The starting design was an 88-residue helical minibinder that laid its third and fourth helices against its target, a Mor transcription activator domain-containing protein. Plausible as they may seem, all structures and binding effects described here were computed, not measured.

Target sequence: MSYKKATHVLPHDLLLKVQEYIDGEFLYIPRISDNKKSWGETTSTRQELQDRNHRIYNDYLAGKGMDSLAEKYFLSLKSIQRIIRQLKKEYN

Starting binder: SLMMRLKRAFVKVAKKVFEDAGLEYDDSENPDVSMASMIKVLSKYEDKNLIEMKGLVLSAFFTDDLDEMRQIIDEAKDLVARIRKARQ

Modelled complex:
């Protein structure tokens, strides 16, 4: 097993933030390839989906036809209908 | 859980789109890991069918609604059928 000194690896400002949680101890940092959810469980990916769905719903409220929405957003008619139903449930 | 079984069923369908497009992703026994990899790969492409599949994977990844999940699976099956019909 080999060790790396945090002072040799991390920028100083980041090291200070790590020390708010753990100080003077060994910390295993898993490989990037071992990250179970490098995507999706946090803010940006969920926000992307929500932003798209809200744009679809706003276009629908503005009177855009379902076929036009399917073309614009590269979705099937079934997908457009499902998204609109889900957002109607959320706002009601 | 039923949601995990449905997610595995969805991944099985979505995998066909990857096979037909000649694309690879990091497959896992955990369907959320597989879907996260699928999203990363699909994000690189502007192809109409791949954009549609990305939206389905995102919806399947985040939904807690079993009925919505069943609808997403049906929509994914329809997409696979459309892709394969267009190639034959």
């Amino acid at each position: 097993m080999s060790y790396k000194k945090a002072t040799h690896v991390l920028p100083h400002d980041l090291l200070l933030k790590v020390q708010e949680y753990i100080d003077g101890e060994f910390l295993y940092i898993p490989r990037i390839s071992d990250n179970k959810k490098s995507w999706g469980e946090t803010t940006s990916t969920r926000q992307e989906l929500q932003d798209r769905n809200h744009r679809i719903y706003n276009d629908y409220l503005a009177g855009k036809g379902m076929d036009s929405l399917a073309e614009k957003y590269f979705l099937s008619l079934k997908s457009i209908q499902r998204i609109i139903r889900q957002l109607k449930k959320e706002y009601n | 859980s039923l949601m995990m079984r449905l997610k595995r069923a969805f991944v099985k369908v979505a995998k066909k789109v990857f096979e037909d497009a000649g694309l690879e992703y990091d497959d896992s026994e955990n369907p959320d890991v597989s879907m996260a990899s699928m999203i990363k790969v699909l994000s690189k492409y502007e192809d109409k069918n791949l954009i549609e599949m990305k939206g389905l994977v995102l919806s399947a990844f985040f939904t807690d609604d079993l009925d919505e999940m069943r609808q997403i699976i049906d929509e994914a099956k329809d997409l696979v059928a459309r892709i394969r019909k267009a190639r034959q």

Helix 3 made largely nonpolar contacts, with Lys48 and Ile51 against target Phe74, and Leu58 and Phe62 over a patch formed by target Thr45, Arg46 and Leu49. Helix 4 and the preceding loop turned acidic side chains toward target Lys78, Arg82 and Lys89. A script chose the substitutions, applying each set to the best design so far, the incumbent.

## Design 1: Ile39 and Phe62

Our model suggested that p.Ile39Val + p.Phe62Asn severely hindered recognition of the target. Ile39, in helix 2, had no lasting target contact, whereas Phe62 had rested on target Thr45 and Arg46. The variant could not be placed reliably. Trading an aromatic ring for a small polar amide was a plausible cause, though the paired substitution prevented firm attribution.

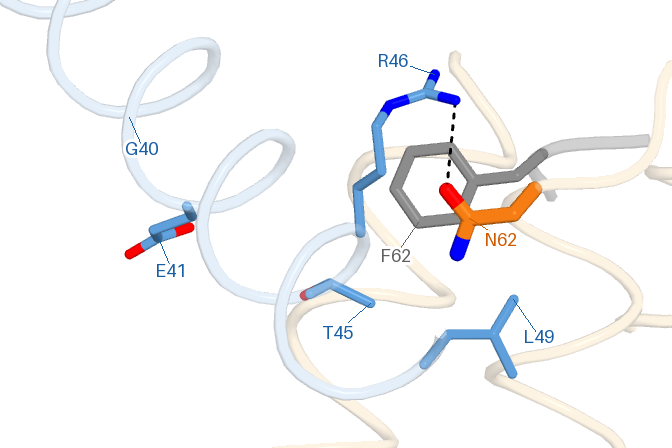
The p.Phe62Asn site, with the old side chain in gray, the new one in orange and target residues, including Thr45, Arg46 and Leu49, in blue. Each close-up shows one of several predicted models, with close polar atoms joined by dashes; the text follows the consensus of the predictions, so the two can differ.

## Design 2: Leu58 and Ile73

In mutant p.Leu58Glu + p.Ile73Val, predicted binding was diminished. The binder adopted a different pose, in which Glu58 kept leucine's contact with target Leu49, lost Thr45 and formed a salt bridge with Arg52. Position 73, in helix 4, had no consistent target partner before or after.

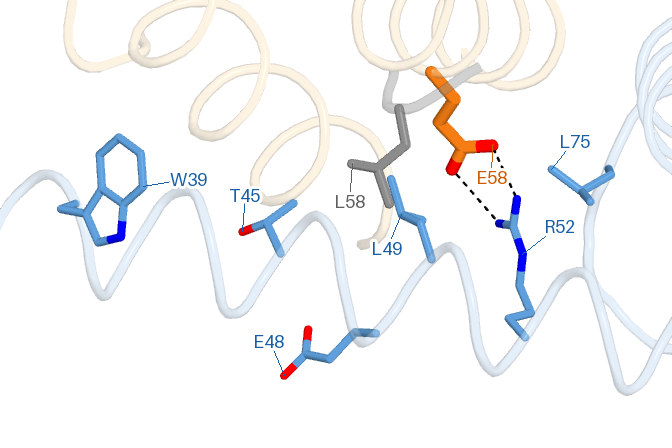
Substitution p.Leu58Glu with target Thr45, Leu49 and Arg52.

## Design 3: Asp65 and Glu68

The p.Asp65Ser + p.Glu68Leu change was predicted to hurt binding badly. The binder's loop residue Asp65 had paired with target Lys89, while Glu68 in helix 4 had paired with target Arg82 and touched Gln86. No convincing complex emerged, perhaps because neutral side chains could not complement this basic surface.

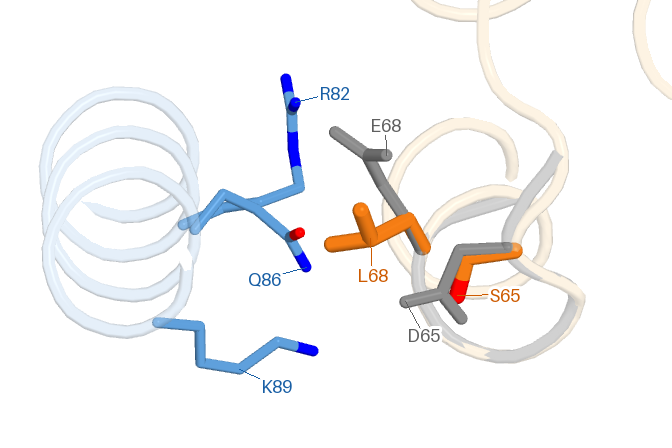
Substitutions p.Asp65Ser + p.Glu68Leu, overlaid on the incumbent's pose, with target Arg82, Gln86 and Lys89.

## Design 4: Lys40

Modelling suggested that p.Lys40Tyr hindered recognition. Lys40, in helix 2, had no persistent contact with the target, yet tyrosine left the binder's placement uncertain. The contacts did not explain this loss.

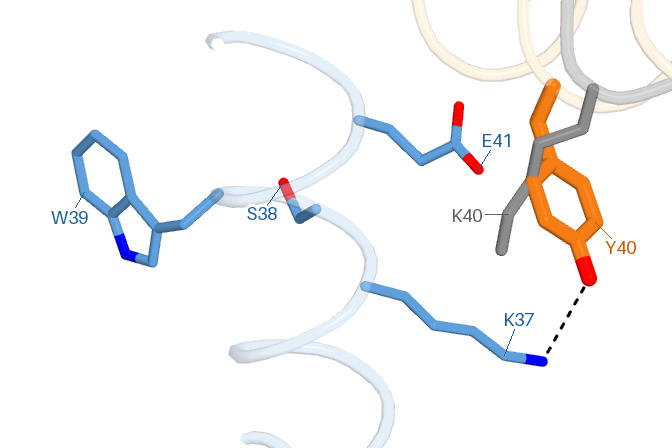
Substitution p.Lys40Tyr near target Lys37, Trp39 and Glu41.

## Design 5: Asp32 and Leu56

For mutant p.Asp32Ser + p.Leu56Pro, computed binding was greatly diminished. Asp32 in helix 2 had no regular target partner, and Leu56 only grazed target Ser79 and Arg82. Proline lacks the backbone hydrogen that a helix relies on, so distortion within helix 3 might explain why no dependable pose remained, although its effect was not isolated.

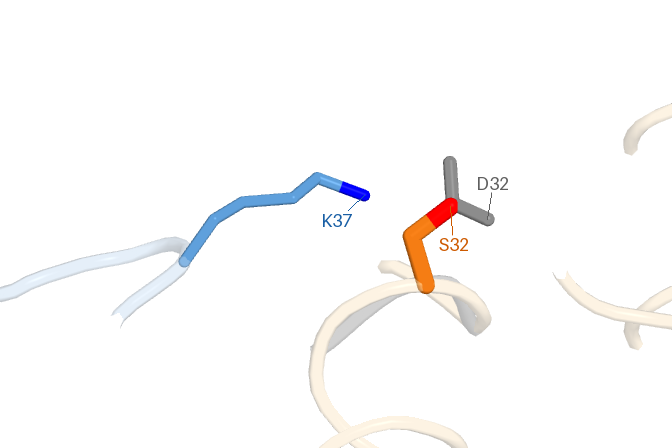
Substitution p.Asp32Ser, superimposed on the incumbent's pose, with target Lys37.

## Design 6: Ile51 and Phe62

The p.Ile51Met + p.Phe62Ile change hurt predicted binding severely. Ile51 had leaned on target Phe74, and Phe62 on target Thr45 and Arg46. Both replacements in helix 3 were hydrophobic, yet the binder found no clear seat, suggesting that shape mattered at one or both sites.

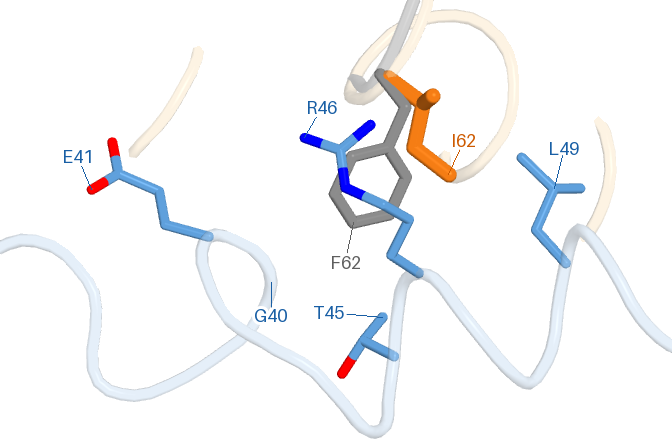
Substitution p.Phe62Ile, overlaid on the incumbent's pose, with target Thr45, Arg46 and Leu49.

## Design 7: Glu52

Our model suggested that p.Glu52Tyr strongly hindered recognition. From helix 3, Glu52 had lain against target Leu75 and hydrogen-bonded to the backbone of Ser76. Tyrosine gave no trustworthy pose, possibly because its bulky ring could not reproduce the carboxylate's fit against that target loop.

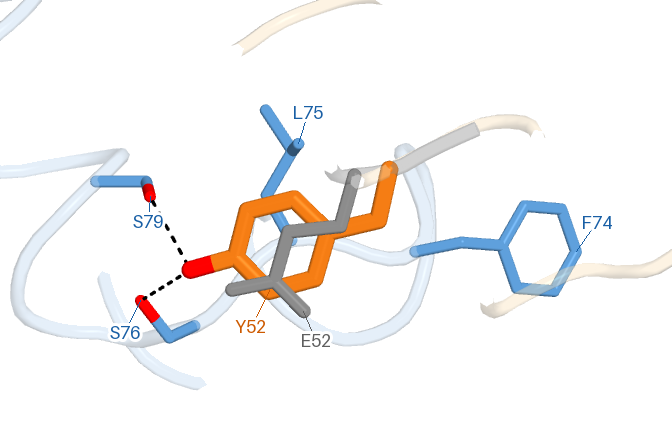
Substitution p.Glu52Tyr beside target Phe74, Leu75 and Ser76.

## Design 8: Lys40 and Glu52

In mutant p.Lys40Leu + p.Glu52Phe, expected binding fell sharply. Lys40 had no stable target contact to lose, but phenylalanine could not supply Glu52's hydrogen bond to target Ser76. The complex was again poorly defined, consistent with position 52 disfavoring aromatic rings, although Leu40 might have contributed.

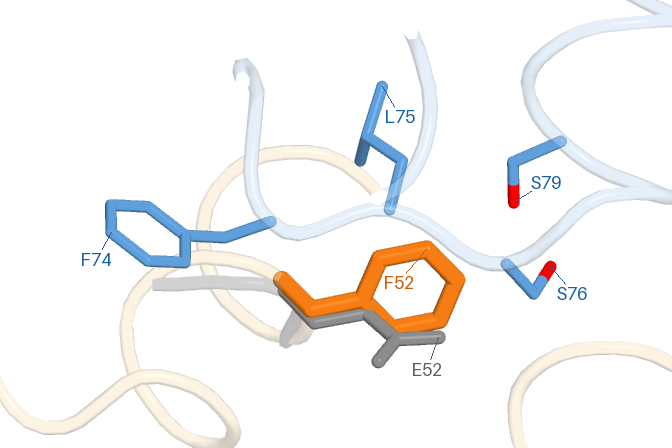
Substitution p.Glu52Phe, laid onto the incumbent's pose, with target Leu75 and Ser76.

## Design 9: Gln71 and Asp74

The p.Gln71Glu + p.Asp74Glu change was roughly neutral for predicted binding. In helix 4, position 71 stayed against target Arg82 and exchanged its hydrogen bond to Arg85 for a salt bridge. The longer Glu74 lost aspartate's salt bridge to target Lys78. These effects might have cancelled or both been small, and the starting design remained the incumbent.

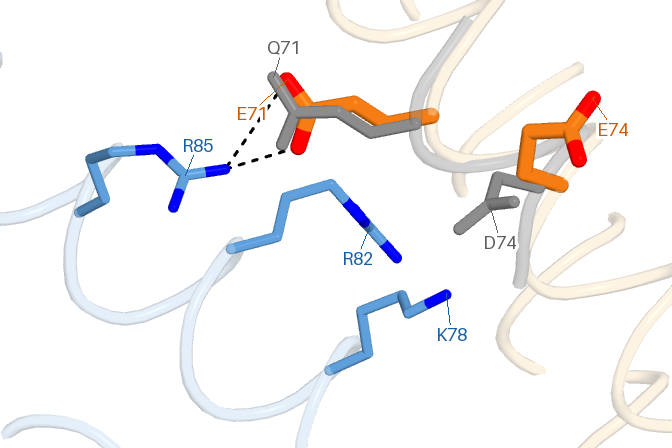
Substitutions p.Gln71Glu + p.Asp74Glu with target Lys78, Arg82 and Arg85.

## Design 10: Ile51

Modelling suggested that p.Ile51Pro hardly affected recognition. Binder positions 51 and 48 both let go of target Phe74, and Phe62 lost target Thr45, while Asp65 gained a hydrogen bond to target Gln86. Proline may have been tolerated because it sat early in helix 3, where it tends to disrupt less. It was not carried forward.

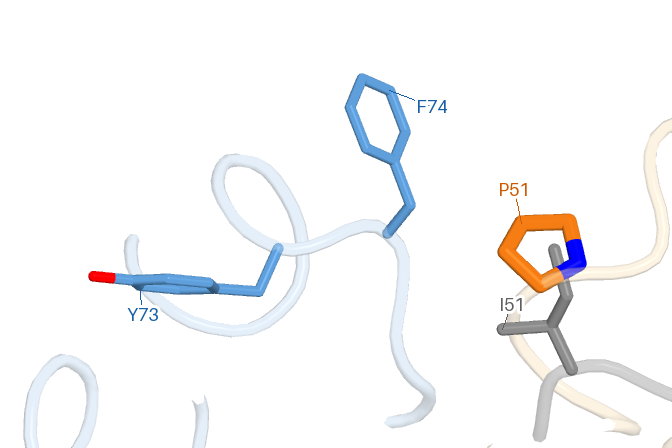
Substitution p.Ile51Pro beside target Tyr73 and Phe74.

## Design 11: Lys40 and Glu75

For mutant p.Lys40Met + p.Glu75Thr, predicted binding was greatly diminished. Unlike Lys40, Glu75 had been closely engaged, reaching from helix 4 to touch target Lys78, hydrogen-bond to Ser79 and form a salt bridge with Arg82. Short, neutral threonine probably could not do that work, but either substitution might have contributed to the loss of a credible pose.

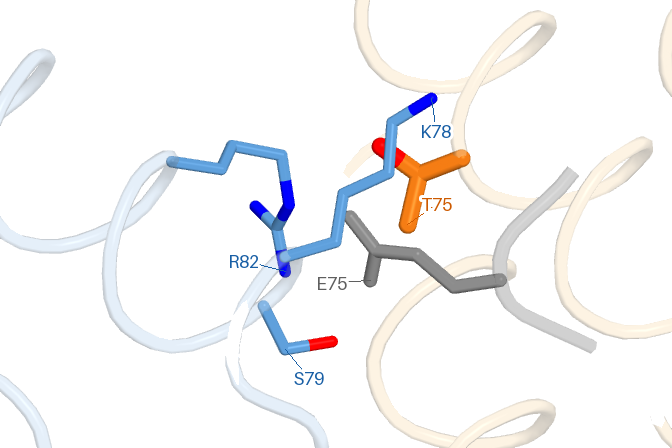
Substitution p.Glu75Thr with target Lys78, Ser79 and Arg82.

## Design 12: Leu58

On its own, the p.Leu58Glu change was predicted to hurt binding. As in design 2, the pose shifted, and Glu58 kept target Leu49, lost Thr45 and paired with Arg52. This substitution therefore sufficed for a loss without p.Ile73Val. The new salt bridge apparently did not repay the cost of putting a charge where leucine had fitted.

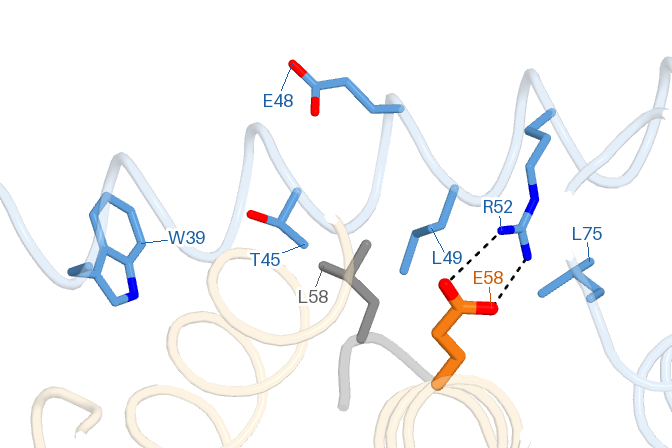
Substitution p.Leu58Glu among target Thr45, Leu49 and Arg52.

## Design 13: Lys48

Our model suggested that p.Lys48Leu enhanced recognition, and this design became the incumbent. Like lysine, leucine sat against target Phe74, but its branched, uncharged side chain plausibly suited the aromatic ring better.

Other contacts rearranged. Binder Lys40 reached target Glu41, and Asp65 hydrogen-bonded to target Gln86. Meanwhile, binder Ile51 and Glu52 left target Phe74 and Leu75, respectively, and Lys54 lost its salt bridge to target Glu48. The benefit may therefore not have been purely local.

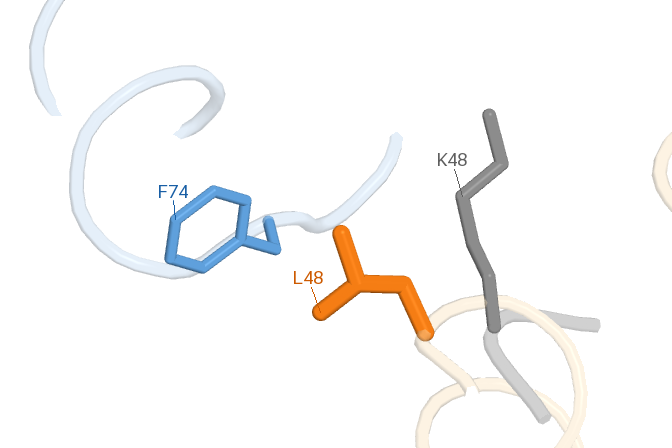
Substitution p.Lys48Leu beside target Phe74.

## Design 14: Lys7 and Gln71

In mutant p.Lys7Arg + p.Gln71Glu, predicted binding was preserved at about the level of the Leu48 incumbent. Arg7 in helix 1 still held a positive charge near target Lys36. Glu71 stayed on target Arg82 and turned the hydrogen bond with Arg85 into a salt bridge, while binder Lys40 left target Glu41. Neither substitution was kept.

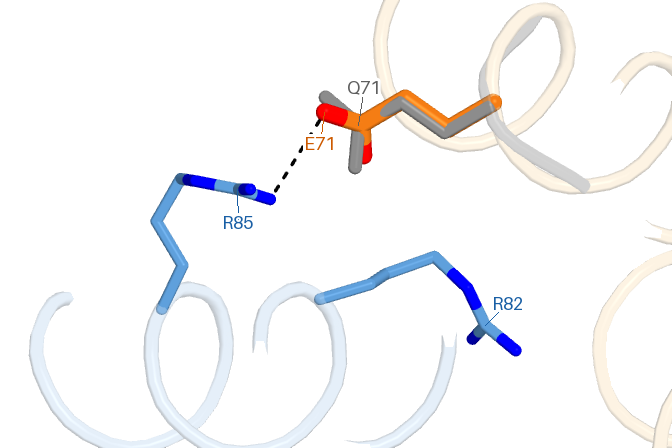
Substitution p.Gln71Glu with target Arg82 and Arg85.

## Design 15: Lys7 and Gly55

The p.Lys7Arg + p.Gly55Ser change helped predicted binding, and both substitutions joined Leu48 in the incumbent. Gly55 in helix 3 had merely brushed target Leu49, whereas serine's hydroxyl offered a polar group, and Ser55 hydrogen-bonded to target Arg52. Binder Phe62 gained contact with target Thr45, and Lys40 lost target Glu41. Arg7 remained near the like charge of target Lys36 and had brought no evident gain in design 14, so serine seemed the likelier contributor, although it was never tested alone.

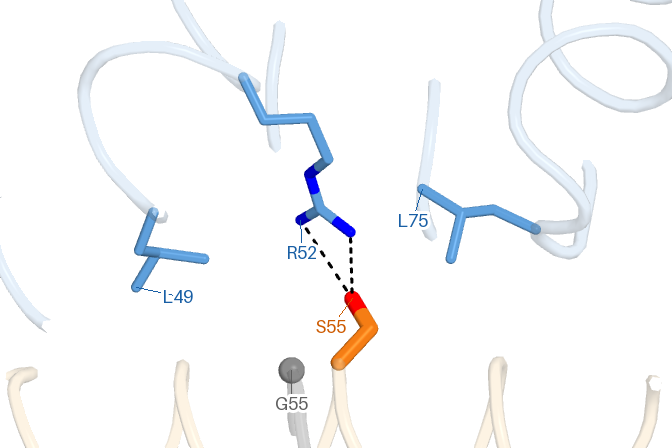
Substitution p.Gly55Ser with target Leu49, Arg52 and Leu75.

## Design 16: Gln71

Modelling suggested that p.Gln71Glu alone left recognition essentially unchanged, and the incumbent stood. Glutamate again rested on target Arg82 and formed a salt bridge with Arg85. Glutamine had already hydrogen-bonded there, and the cost of stripping water from a charged group may have offset any extra attraction.

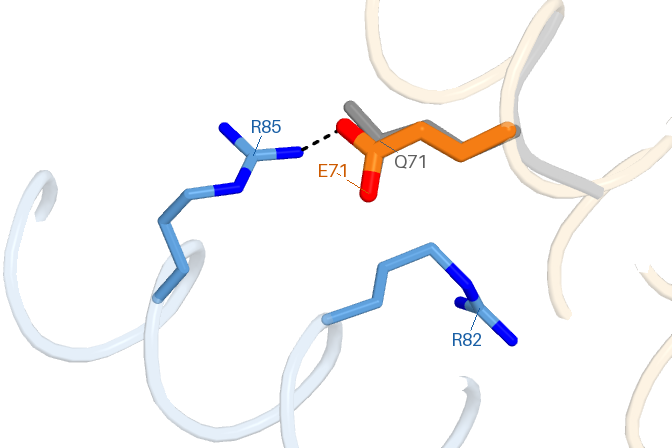
Substitution p.Gln71Glu beside target Arg82 and Arg85.

## Design 17: binder Arg82

For mutant p.Arg82Ser, computed binding was about the same, so the substitution was not kept. The binder's own Arg82, late in helix 4, had only skimmed target Ser76, and serine made no lasting contact. Binder Glu52 gained a hydrogen bond to target Ser76, while Leu58 lost target Thr45. The position appeared peripheral.

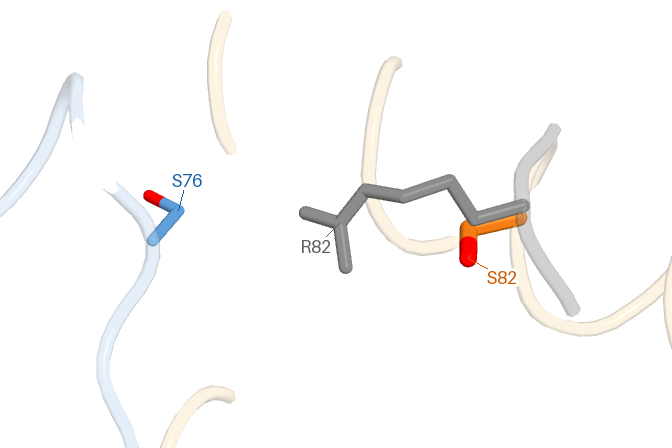
Binder substitution p.Arg82Ser near target Ser76.

## What this target wanted

The best design was design 15, carrying p.Lys7Arg + p.Lys48Leu + p.Gly55Ser. It was predicted to bind far better than the start, with a confidently modelled interface.

Final binder: SLMMRLRRAFVKVAKKVFEDAGLEYDDSENPDVSMASMIKVLSKYEDLNLIEMKSLVLSAFFTDDLDEMRQIIDEAKDLVARIRKARQ

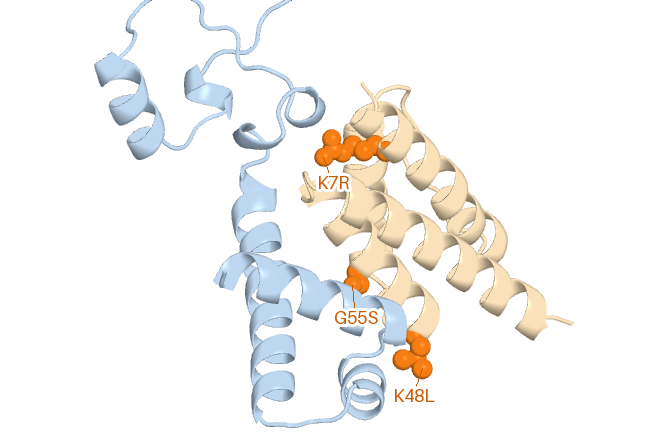
The final complex, with the target in pale blue, the binder in pale orange and the side chains of p.Lys7Arg + p.Lys48Leu + p.Gly55Ser as orange spheres.

Along helix 3, the predictions favored hydrophobic side chains: Leu48 on target Phe74, Leu58 on target Thr45 and Leu49, and Phe62 on target Thr42, Thr45 and Arg46. Between them, small, polar Ser55 suited target Arg52, and glutamate was preferred to the aromatics tried at position 52. Binder Asp32 and Phe61 also engaged target Lys36 in the final complex.

Opposite the target's basic stretch from Lys78 to Lys89, the predictions favored keeping the binder's acids, particularly Asp65, Glu68 and Glu75, though that evidence came from paired substitutions. Binder Asp74 and Asp78 paired with target Lys78, Ile72 rested on target Arg82, and position 71 accepted glutamine or glutamate.

The predictions argued against glutamate at binder position 58, an aromatic ring at 52 and tyrosine at 40. With less certainty, they also discouraged replacing Phe62, putting proline in the middle of helix 3 and neutralizing the acids that faced the target's lysines and arginines.